In the patch of target surface this binder faced, there was only one phenylalanine. Around that ring, helices offered a mixture of greasy side chains (leucine, valine, alanine) and charged ones (lysine, arginine, glutamate, aspartate). A binder here had to cover the greasy parts without burying charges that lacked partners. The target was the small ribosomal subunit protein bS20 from *Anaplasma marginale*, a member of a protein family that binds 16S ribosomal RNA.

Target sequence: MPNHSSAKKMVRVIKERTFSNRVRKSRVRNSVKKFLAVLESKGHLEDAVTAFRAAESNIHKCVNKGVMHRNTAARKVKSLAAKLKAFDLSLQGTST

The binder was a nanobody, a single antibody domain that usually makes contact through three variable loops, CDR1, CDR2 and CDR3.

Starting nanobody: EVQLVESGGGLVQAGGSLRLSCVASGITSSIDYMAWYRQPPGNERDWVATIYSTVPLYADSVKGRFTVSRDNAKNTLYLQMNSLEPEDTATYYCWDGYNGIWGQGTLVTVSS

Structure prediction before any mutation:
């Protein structure tokens, strides 16, 4: 079973890598969407922190796998962190 | 400019304890959101624990064994690691999520 085995293996590896990158990007989008939904629904701070951490983790995985540039990731995380801080402050002001 | 310096790593027997420290220097307003990550040999950097304000979060694999805390007066983040297992062997990194900055890492080795 000569040359076709090597070509088939290469196609499978490329397909798996492309699928994995698409999954990683989708996980980032979905976790960011969930985080923003928690903020919009005025959920508990712990829920917001949990959702933020999930988004951060997915972003880090994208950087580690070369799917996202580190500068883009840093900007994205910083933007989300600013929203979390604003949400936290709104909760503190509301409770007084 | 913020710099993060981890310390407290070392060699410990299974079942033992270590306390890691991460000192933030420079502009210190960034320690409101900080985390610990670890990178086992030959593996990806994985999340361990996060603290935002007074809200700690833990990975399932370390819940009940690890405690994250901080001292704002000293600009220091701590990770208390108890009941250590060989699977906890890794380089542990401090992460400032607001500024996107990593520390240099401190190696923890847990021997059986």
């Amino acid at each position: 079973m000569p040359n076709h085995s090597s070509a088939k293996k290469m196609v499978r590896v490329i397909k798996e890598r492309t699928f994995s990158n698409r999954v990683r990007k989708s996980r980032v989008r979905n976790s960011v969407k969930k985080f923003l939904a928690v903020l919009e629904s005025k959920g508990h701070l712990e829920d917001a922190v949990t959702a933020f951490r999930a988004a951060e983790s997915n972003i880090h995985k994208c950087v580690n796998k070369g799917v996202m540039h580190r500068n883009t990731a840093a900007r994205k995380v910083k933007s989300l962190a600013a929203k979390l801080k604003a949400f936290d402050l709104s909760l503190q002001g509301t409770s007084t | 400019e913020v710099q993060l310096v981890e310390s407290g790593g070392g060699l410990v027997q299974a079942g033992g304890s270590l306390r890691l420290s991460c000192v933030a220097s420079g502009i210190t307003s960034s320690i409101d959101y900080m985390a610990w990550y670890r990178q086992p040999p030959g593996n990806e950097r994985d999340w361990v624990a996060t603290i935002y304000s007074t809200v700690p979060l833990y990975a399932d694999s370390v819940k009940g064994r690890f405690t994250v805390s901080r001292d704002n007066a000293k600009n220091t983040l701590y990770l208390q690691m108890n009941s250590l297992e060989p699977e906890d062997t890794a380089t542990y990194y401090c992460w400032d999520g607001y500024n996107g900055i990593w520390g240099q890492g401190t190696l923890v080795t847990v021997s059986s």

Both chains were numbered sequentially from their own first residue, so each had, for example, a residue 52. The structures and the direction of every binding change were computed, with no measurement to confirm them.

In the starting model, the binder's CDR1 placed Asp32 in a salt bridge with target Lys85, and Tyr33 against target Phe52, Glu56 and Leu84. Its CDR2 laid Tyr52, Val55 and Leu57 along a strip that included target Leu45, Val49 and Thr50. From CDR3, Trp95 reached target Glu56 and His60, while Tyr98 covered Lys78 and Ala81. Each round below changed the running best, which at first was this starting design.

## Round 1: Asp32Gln + Tyr52Asn + Gly97Ile

All told, the Asp32Gln + Tyr52Asn + Gly97Ile variant was predicted to bind the target far more weakly, so the starting design remained the running best. Binder Asp32 had paired with target Lys85, and Tyr52 had covered target Leu45, Val49 and Leu84 while hydrogen-bonding to Asp88. Gly97, in CDR3, had only grazed Glu56 and Val77. The variant could not be placed reliably, so its new contacts are unknown. Losing a negative charge opposite a lysine and an aromatic ring over greasy residues may both have hurt, but the round could not separate the three changes.

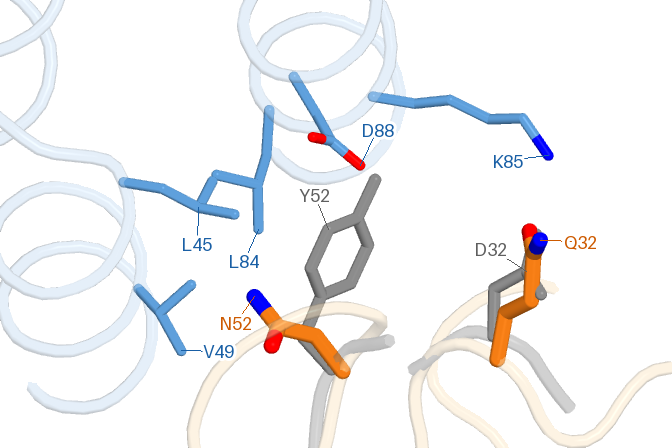
Asp32Gln and Tyr52Asn laid onto the earlier design's pose, near target Leu45, Val49, Leu84, Lys85 and Asp88; old side chains are gray, new ones orange and target residues blue. These views use one predicted model apiece and draw its polar contacts as dashes; the text follows the consensus of the predictions, so the two can differ.

## Round 2: Tyr98Leu

The Tyr98Leu variant was predicted to bind the target about as well as the starting design, which was kept. In CDR3, binder Tyr98 had rested on target Lys78 and Ala81. The leucine still covered Ala81 but let go of Lys78. A plausible reading is that leucine's greasy side chain suited the alanine well enough to offset the lost contact.

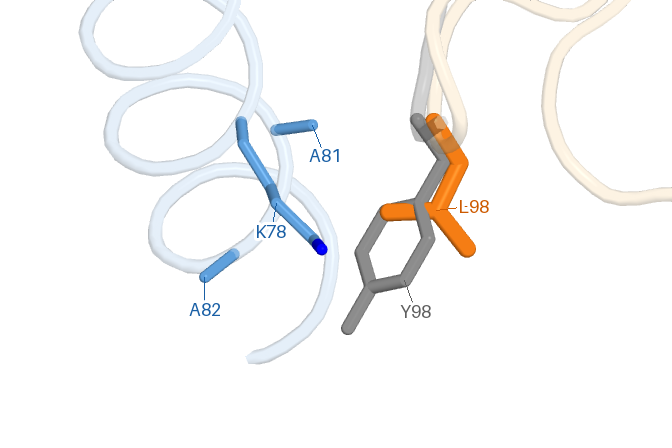
Tyr98Leu beside target Lys78, Ala81 and Ala82.

## Round 3: Thr50Trp + Val55Lys

Regarding the target, the Thr50Trp + Val55Lys variant was predicted to be a worse binder than the running best, and it was set aside. Both positions belonged to CDR2. Binder Thr50 had made only slight contact with target Arg53, whereas Val55 had nestled against Leu45, Glu46 and Val49. The model gave no dependable position for either new side chain. Lysine could have met Glu46, but its charge probably sat poorly beside leucine and valine. How much the tryptophan contributed remained open.

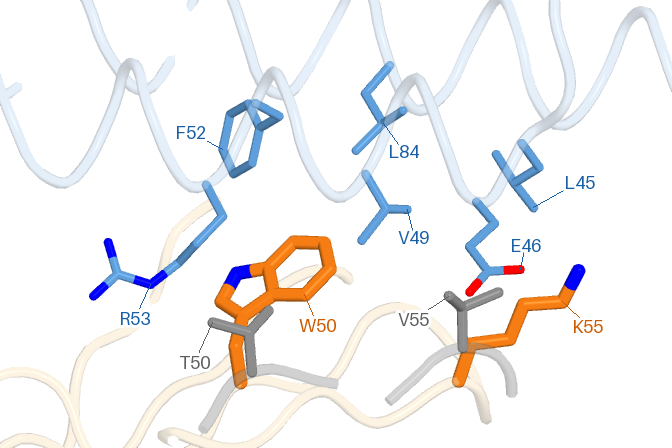
Thr50Trp and Val55Lys near target Leu45, Glu46, Val49, Phe52, Arg53 and Leu84.

## Round 4: Tyr33Glu + Thr50Leu + Gly97Glu

All told, the Tyr33Glu + Thr50Leu + Gly97Glu variant was predicted to bind the target far more weakly, and the starting design stayed in place. Binder Tyr33 had covered target Phe52 and Leu84 and hydrogen-bonded to Glu56. Thr50 and Gly97 had contributed only light touches, to Arg53 and to Glu56 and Val77 respectively. No trustworthy arrangement emerged for the variant. Two new glutamates in a region containing target Glu56 would be expected to risk charge repulsion, though the effect of each substitution could not be isolated.

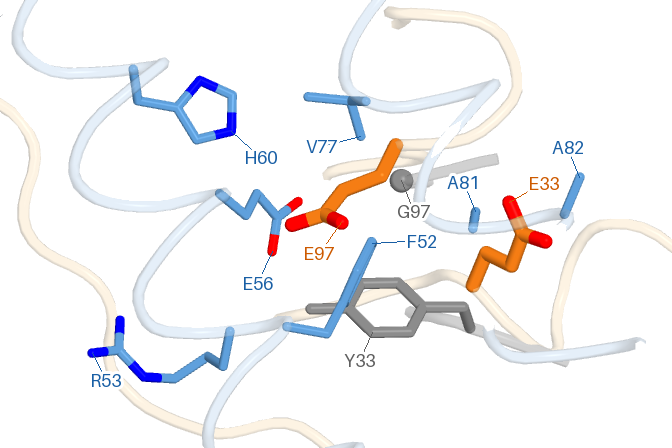
Tyr33Glu and Gly97Glu laid onto the earlier design's pose, near target Phe52, Arg53, Glu56, His60, Val77, Ala81 and Ala82.

## Round 5: Ser30Asn + Tyr52Phe + Gly97Pro

The Ser30Asn + Tyr52Phe + Gly97Pro variant was predicted to bind the target better and became the running best. Binder Phe52 kept its hold on target Val49 and Leu84 but gave up Tyr52's contact with Leu45 and hydrogen bond to Asp88. Pro97 now covered Ala81, and Asn30, in CDR1, brushed Lys85 where Ser30 had made no lasting contact. Elsewhere, binder Tyr98 shifted onto Ala82 and Lys85, and Glu44 met Asn64, while Tyr33 left Glu56 and Trp95 left His60. The extra greasy contact from proline may have helped, but the three changes arrived together and none can be credited alone.

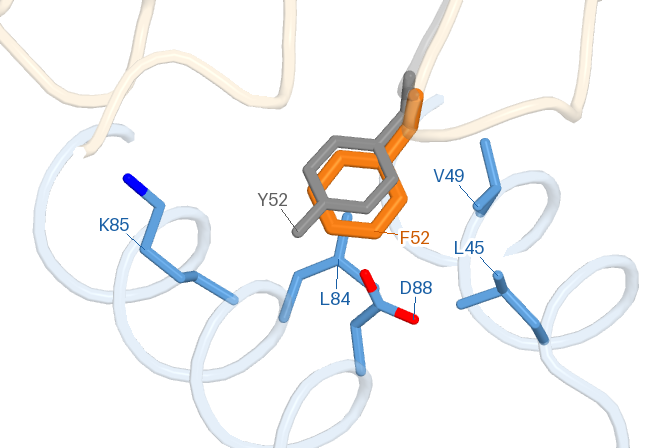
Tyr52Phe near target Leu45, Val49, Leu84, Lys85 and Asp88.

## Round 6: Phe52Pro

Regarding the target, the Phe52Pro variant was predicted to be a far worse binder than the running best, so Phe52 was retained. This was a single change, which makes it informative. Binder Phe52 had lain against target Val49 and Leu84; with proline, the complex could no longer be modelled with confidence. Proline is smaller and has no aromatic ring, so it probably could not replace the greasy cover that phenylalanine supplied.

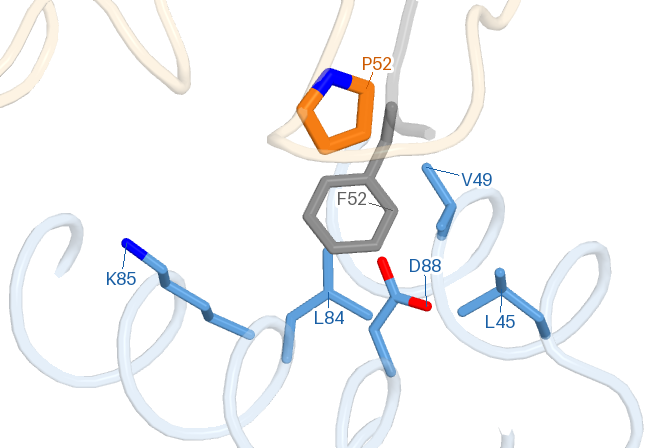
Phe52Pro near target Leu45, Val49, Leu84, Lys85 and Asp88.

## Round 7: Leu57Phe + Tyr98Ile

All told, the Leu57Phe + Tyr98Ile variant was predicted to bind the target far more weakly, and it was not carried forward. In the running best, binder Leu57 had sat on target Val49 and Arg53, and Tyr98 on Ala82 and Lys85. Neither replacement received a reliable position. Both were still greasy, so loss of greasy character does not explain the drop. Size or shape may have mattered, but the contacts do not show which substitution did the damage.

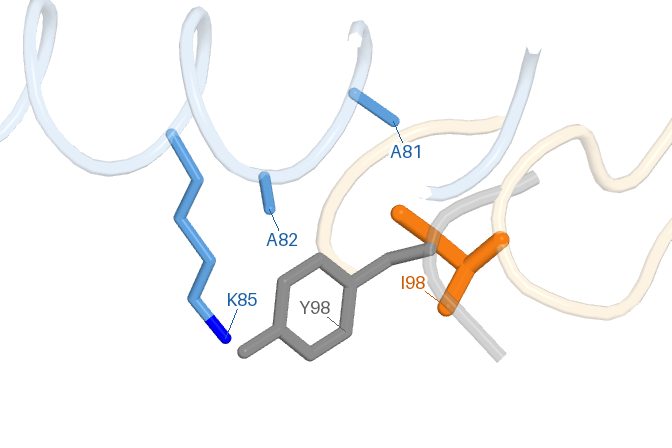
Tyr98Ile near target Ala81, Ala82 and Lys85.

## Round 8: Tyr98Leu

The Tyr98Leu variant was predicted to bind the target better, and it became the running best. The same substitution had made no clear difference in round 2, but the surrounding binder had since changed. Here Leu98 kept Tyr98's contacts with target Ala82 and Lys85 and added Ala81. Leucine's compact, greasy side chain plausibly suited the two alanines. The lesson was also about context: a substitution that was neutral in one background could be favorable in another.

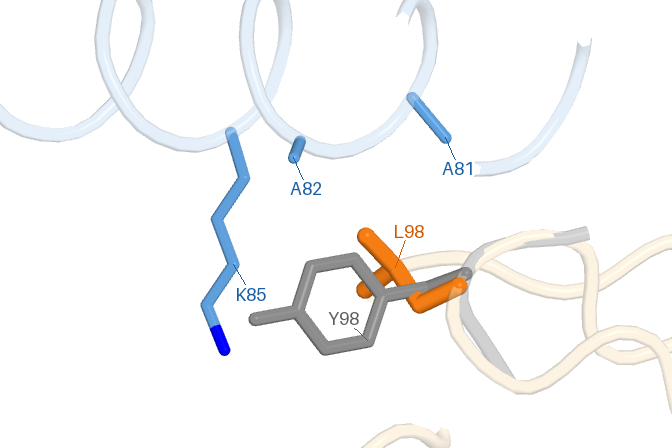
Tyr98Leu near target Ala81, Ala82 and Lys85.

## Round 9: Asn30Gln + Phe52Ile + Pro97Asp

Regarding the target, the Asn30Gln + Phe52Ile + Pro97Asp variant was predicted to be a far worse binder than the running best, which was left unchanged. Binder Phe52 had covered target Val49, Phe52 and Leu84, Pro97 had rested on Ala81, and Asn30 had just reached Lys85. The variant's own contacts could not be modelled reliably. Isoleucine is greasy but lacks an aromatic ring, and aspartate would place a charge where proline had met an alanine. Either could have contributed, and the round did not tell them apart.

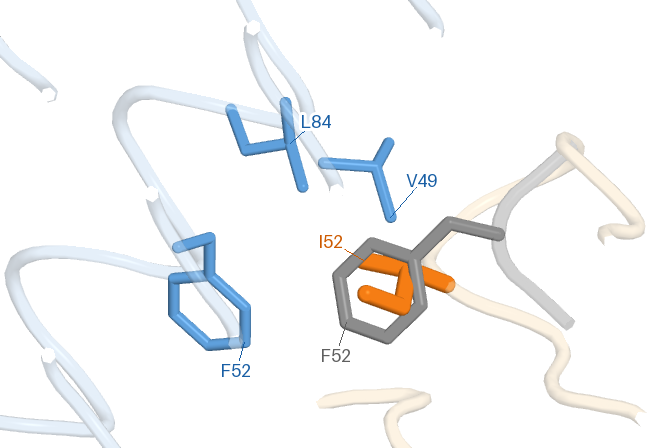
Phe52Ile near target Val49, Phe52 and Leu84.

## Round 10: Trp95Asn

All told, the Trp95Asn variant was predicted to bind the target more strongly, and it became the running best. Binder Trp95, in CDR3, had made a hydrogen bond to target Glu56. Asn95 merely skimmed that residue, so the visible contacts shrank even as predicted binding improved. The contacts do not explain this result. What the single change does show is that, in this background, the large tryptophan was not needed.

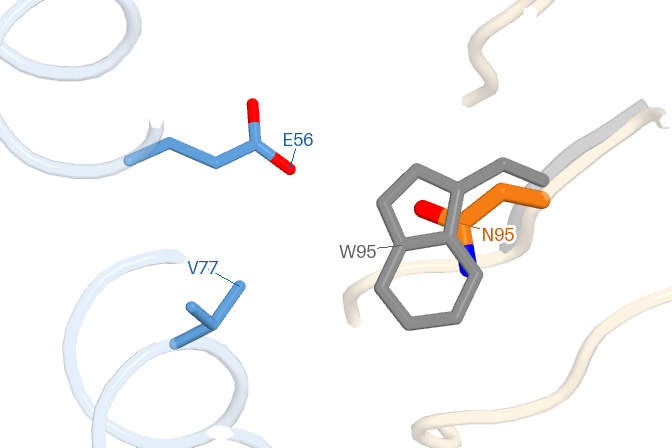
Trp95Asn near target Glu56 and Val77.

## Round 11: Leu57Arg

The Leu57Arg variant was predicted to bind the target far worse, and Leu57 was kept. This CDR2 leucine had sat against target Val49 and Arg53. No dependable pose was found once arginine took its place. A likely reason is charge: the new arginine would bring a positive group close to target Arg53, which is also positive, while giving up greasy contact with Val49.

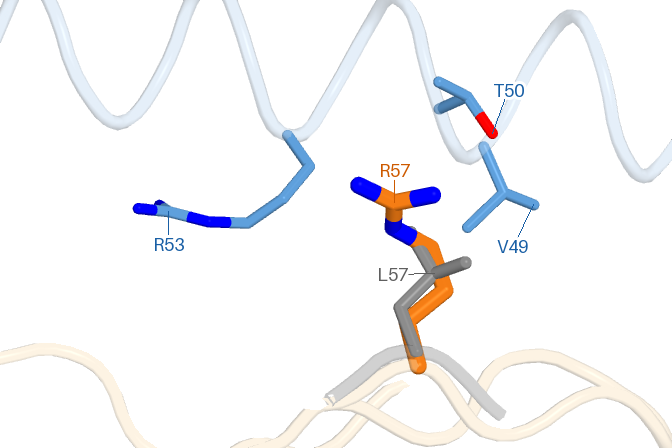
Leu57Arg laid onto the earlier design's pose, near target Val49, Thr50 and Arg53.

## Round 12: Tyr33Ala + Phe52Leu + Leu98Glu

Regarding the target, the Tyr33Ala + Phe52Leu + Leu98Glu variant was predicted to be a far worse binder than the running best, and it was dropped. Binder Tyr33 had by then moved to target Lys85 and hydrogen-bonded to Asp88. Phe52 had covered Val49, Phe52 and Leu84, while Leu98 had touched Ala81, Ala82 and Lys85. The replacements could not be located with confidence. Together they removed two aromatic rings and put a charge beside alanines, a plausible overall loss of greasy cover, but no single change can be blamed.

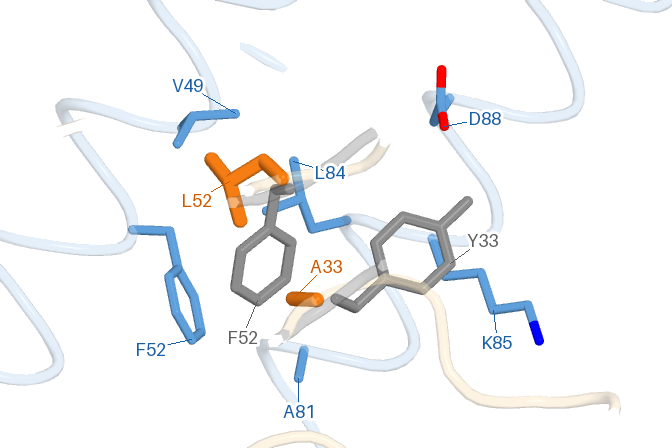
Phe52Leu and Tyr33Ala laid onto the earlier design's pose, near target Val49, Phe52, Ala81, Leu84, Lys85 and Asp88.

## Round 13: Tyr33Leu + Pro56Ile

All told, the Tyr33Leu + Pro56Ile variant was predicted to bind the target more strongly, and it became the running best. Binder Leu33 exchanged Tyr33's contacts with target Lys85 and Asp88 for a greasy group: Phe52, Ala81 and Leu84. Position 56, in CDR2, had no lasting target contact before or after. Elsewhere, binder Tyr37 gained a hydrogen bond to Arg53 and Thr50 settled against the same residue. There were costs too: Ser53 lost its hydrogen bond to Asp88, Leu98 left Lys85, and binder Asp32 came close to the like-charged Asp88. Better greasy matching at position 33 may explain the gain, but Pro56Ile was not tested separately.

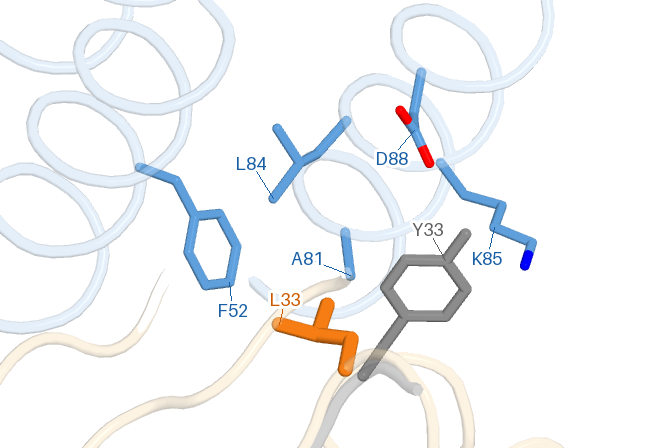
Tyr33Leu near target Phe52, Ala81, Leu84, Lys85 and Asp88.

## Round 14: Asn30His + Pro97Asn + Leu98Tyr

The Asn30His + Pro97Asn + Leu98Tyr variant was predicted to bind the target far worse, so the running best stood. Binder Asn97 gained a hydrogen bond to target Glu56 and lay on Phe52, and Tyr98 touched Ala82 and Lys85 but lost Ala81. His30 made no steady contact. Meanwhile, binder Tyr37 lost its hydrogen bonds to Arg53 and His60. Those lost polar contacts may have outweighed the new one, although the share due to each substitution is unknown.

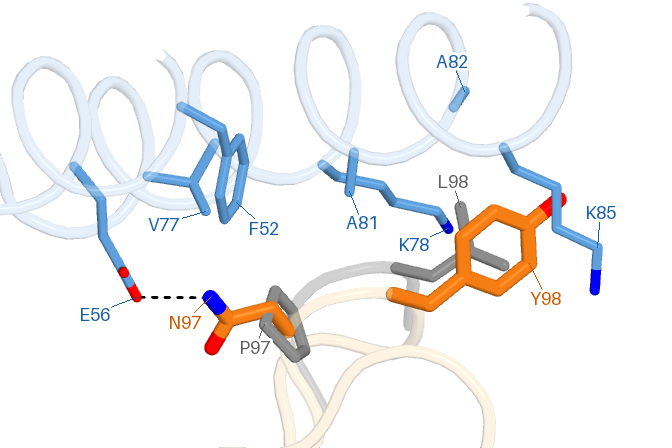
Pro97Asn and Leu98Tyr near target Phe52, Glu56, Val77, Lys78, Ala81, Ala82 and Lys85.

## Round 15: Thr54Ser

Regarding the target, the Thr54Ser variant was predicted to be about as good a binder as the running best, and it was not adopted. Binder Thr54, in CDR2, had only lightly met target Leu45, and Ser54 made no steady contact. Serine is slightly smaller and similarly polar, so a small effect at the edge of the interface was unsurprising.

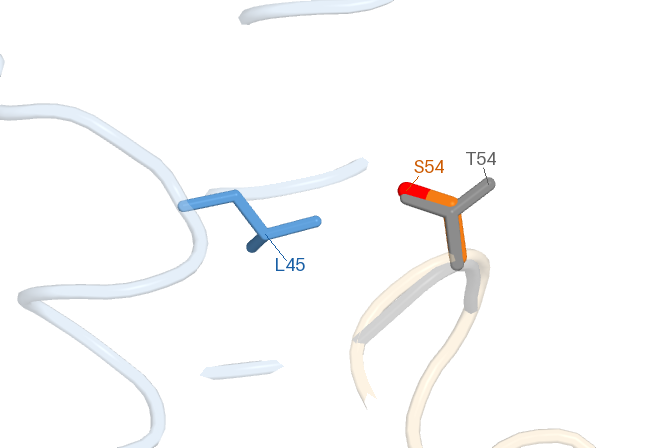
Thr54Ser near target Leu45.

## Round 16: Leu98Phe

All told, the Leu98Phe variant was predicted to bind the target more weakly, and Leu98 was retained. Both side chains lay against the same target residues, Ala81 and Ala82, so the listed contacts do not explain the loss. The bulkier ring may have fitted less comfortably, but that is only an inference.

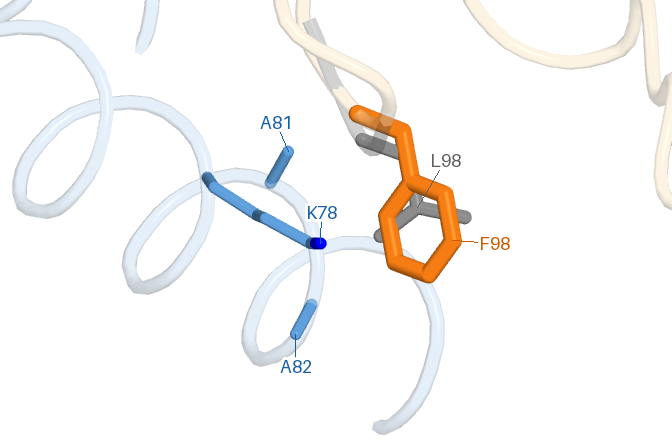
Leu98Phe near target Lys78, Ala81 and Ala82.

## Round 17: Asn30Trp

The Asn30Trp variant was predicted to bind the target about as well as the running best, which was kept. Binder Asn30 had barely reached target Lys85, and Trp30 formed no steady contact at all. Even a large aromatic side chain gained nothing here, probably because this position lay at the margin of the interface.

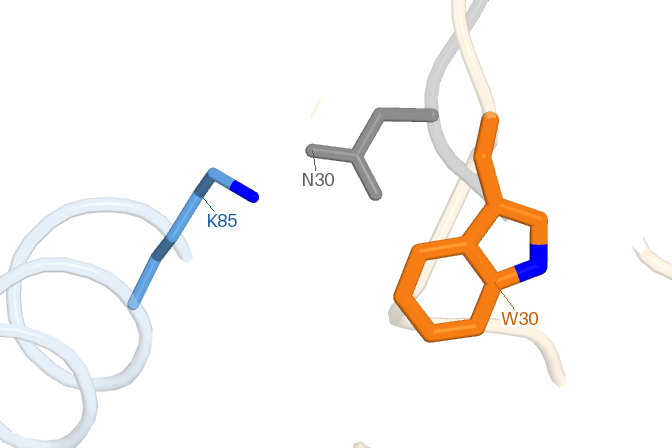
Asn30Trp near target Lys85.

## The overall best

The best design was the one reached in round 13. It was predicted to bind far better than the start and combined Ser30Asn, Tyr33Leu, Tyr52Phe, Pro56Ile, Trp95Asn, Gly97Pro and Tyr98Leu.

Best design: EVQLVESGGGLVQAGGSLRLSCVASGITSNIDLMAWYRQPPGNERDWVATIFSTVILYADSVKGRFTVSRDNAKNTLYLQMNSLEPEDTATYYCNDPLNGIWGQGTLVTVSS

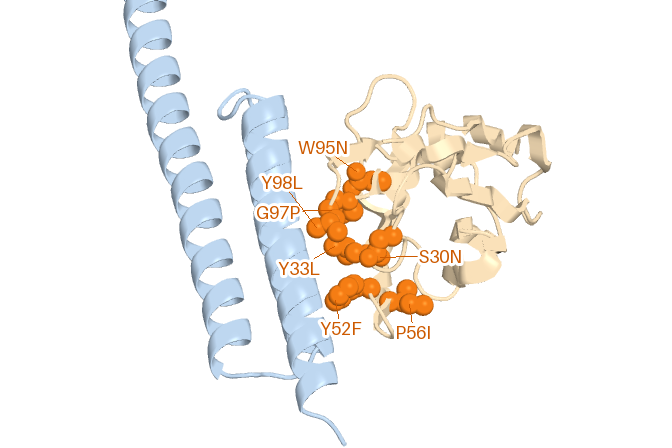
The whole final complex, with the target pale blue, the binder pale orange and the side chains that differ from the start shown as orange spheres.

## What this target wanted from a binder

The predictions favored a greasy core supported by polar contacts at its edge. Binder position 52 was central: phenylalanine covered target Leu45, Val49 and Leu84, and replacing it with proline alone was strongly unfavorable. Asparagine, isoleucine and leucine appeared there only in losing combinations, which fits a preference for an aromatic ring without proving it.

Leucine was favored at position 57, against target Val49, Thr50 and Arg53; arginine alone was a large step down. At position 98, leucine suited Ala81 and Ala82, and phenylalanine alone was worse. The benefit of leucine over tyrosine there depended on the background. Leucine at position 33 met Phe52, Ala81 and Leu84 in a winning pair, while glutamate and alanine occurred only in losing groups. Valine at position 55 also covered greasy surface, and the one variant with lysine there lost.

Around this core, the best model used binder Tyr37 to hydrogen-bond with target Arg53, Glu56 and His60, and Glu44 to do so with Asn64. Proline at position 97 belonged to the best design, but its own effect was never isolated. Positions 30 and 54 tolerated the single changes tried, so they offered little leverage.

The predictions advised against placing charge on the greasy strip, adding positive charge near Arg53, or assuming that a larger side chain or more contacts would mean stronger binding. Binder Asp32, left close to target Asp88, remained a possible weak point.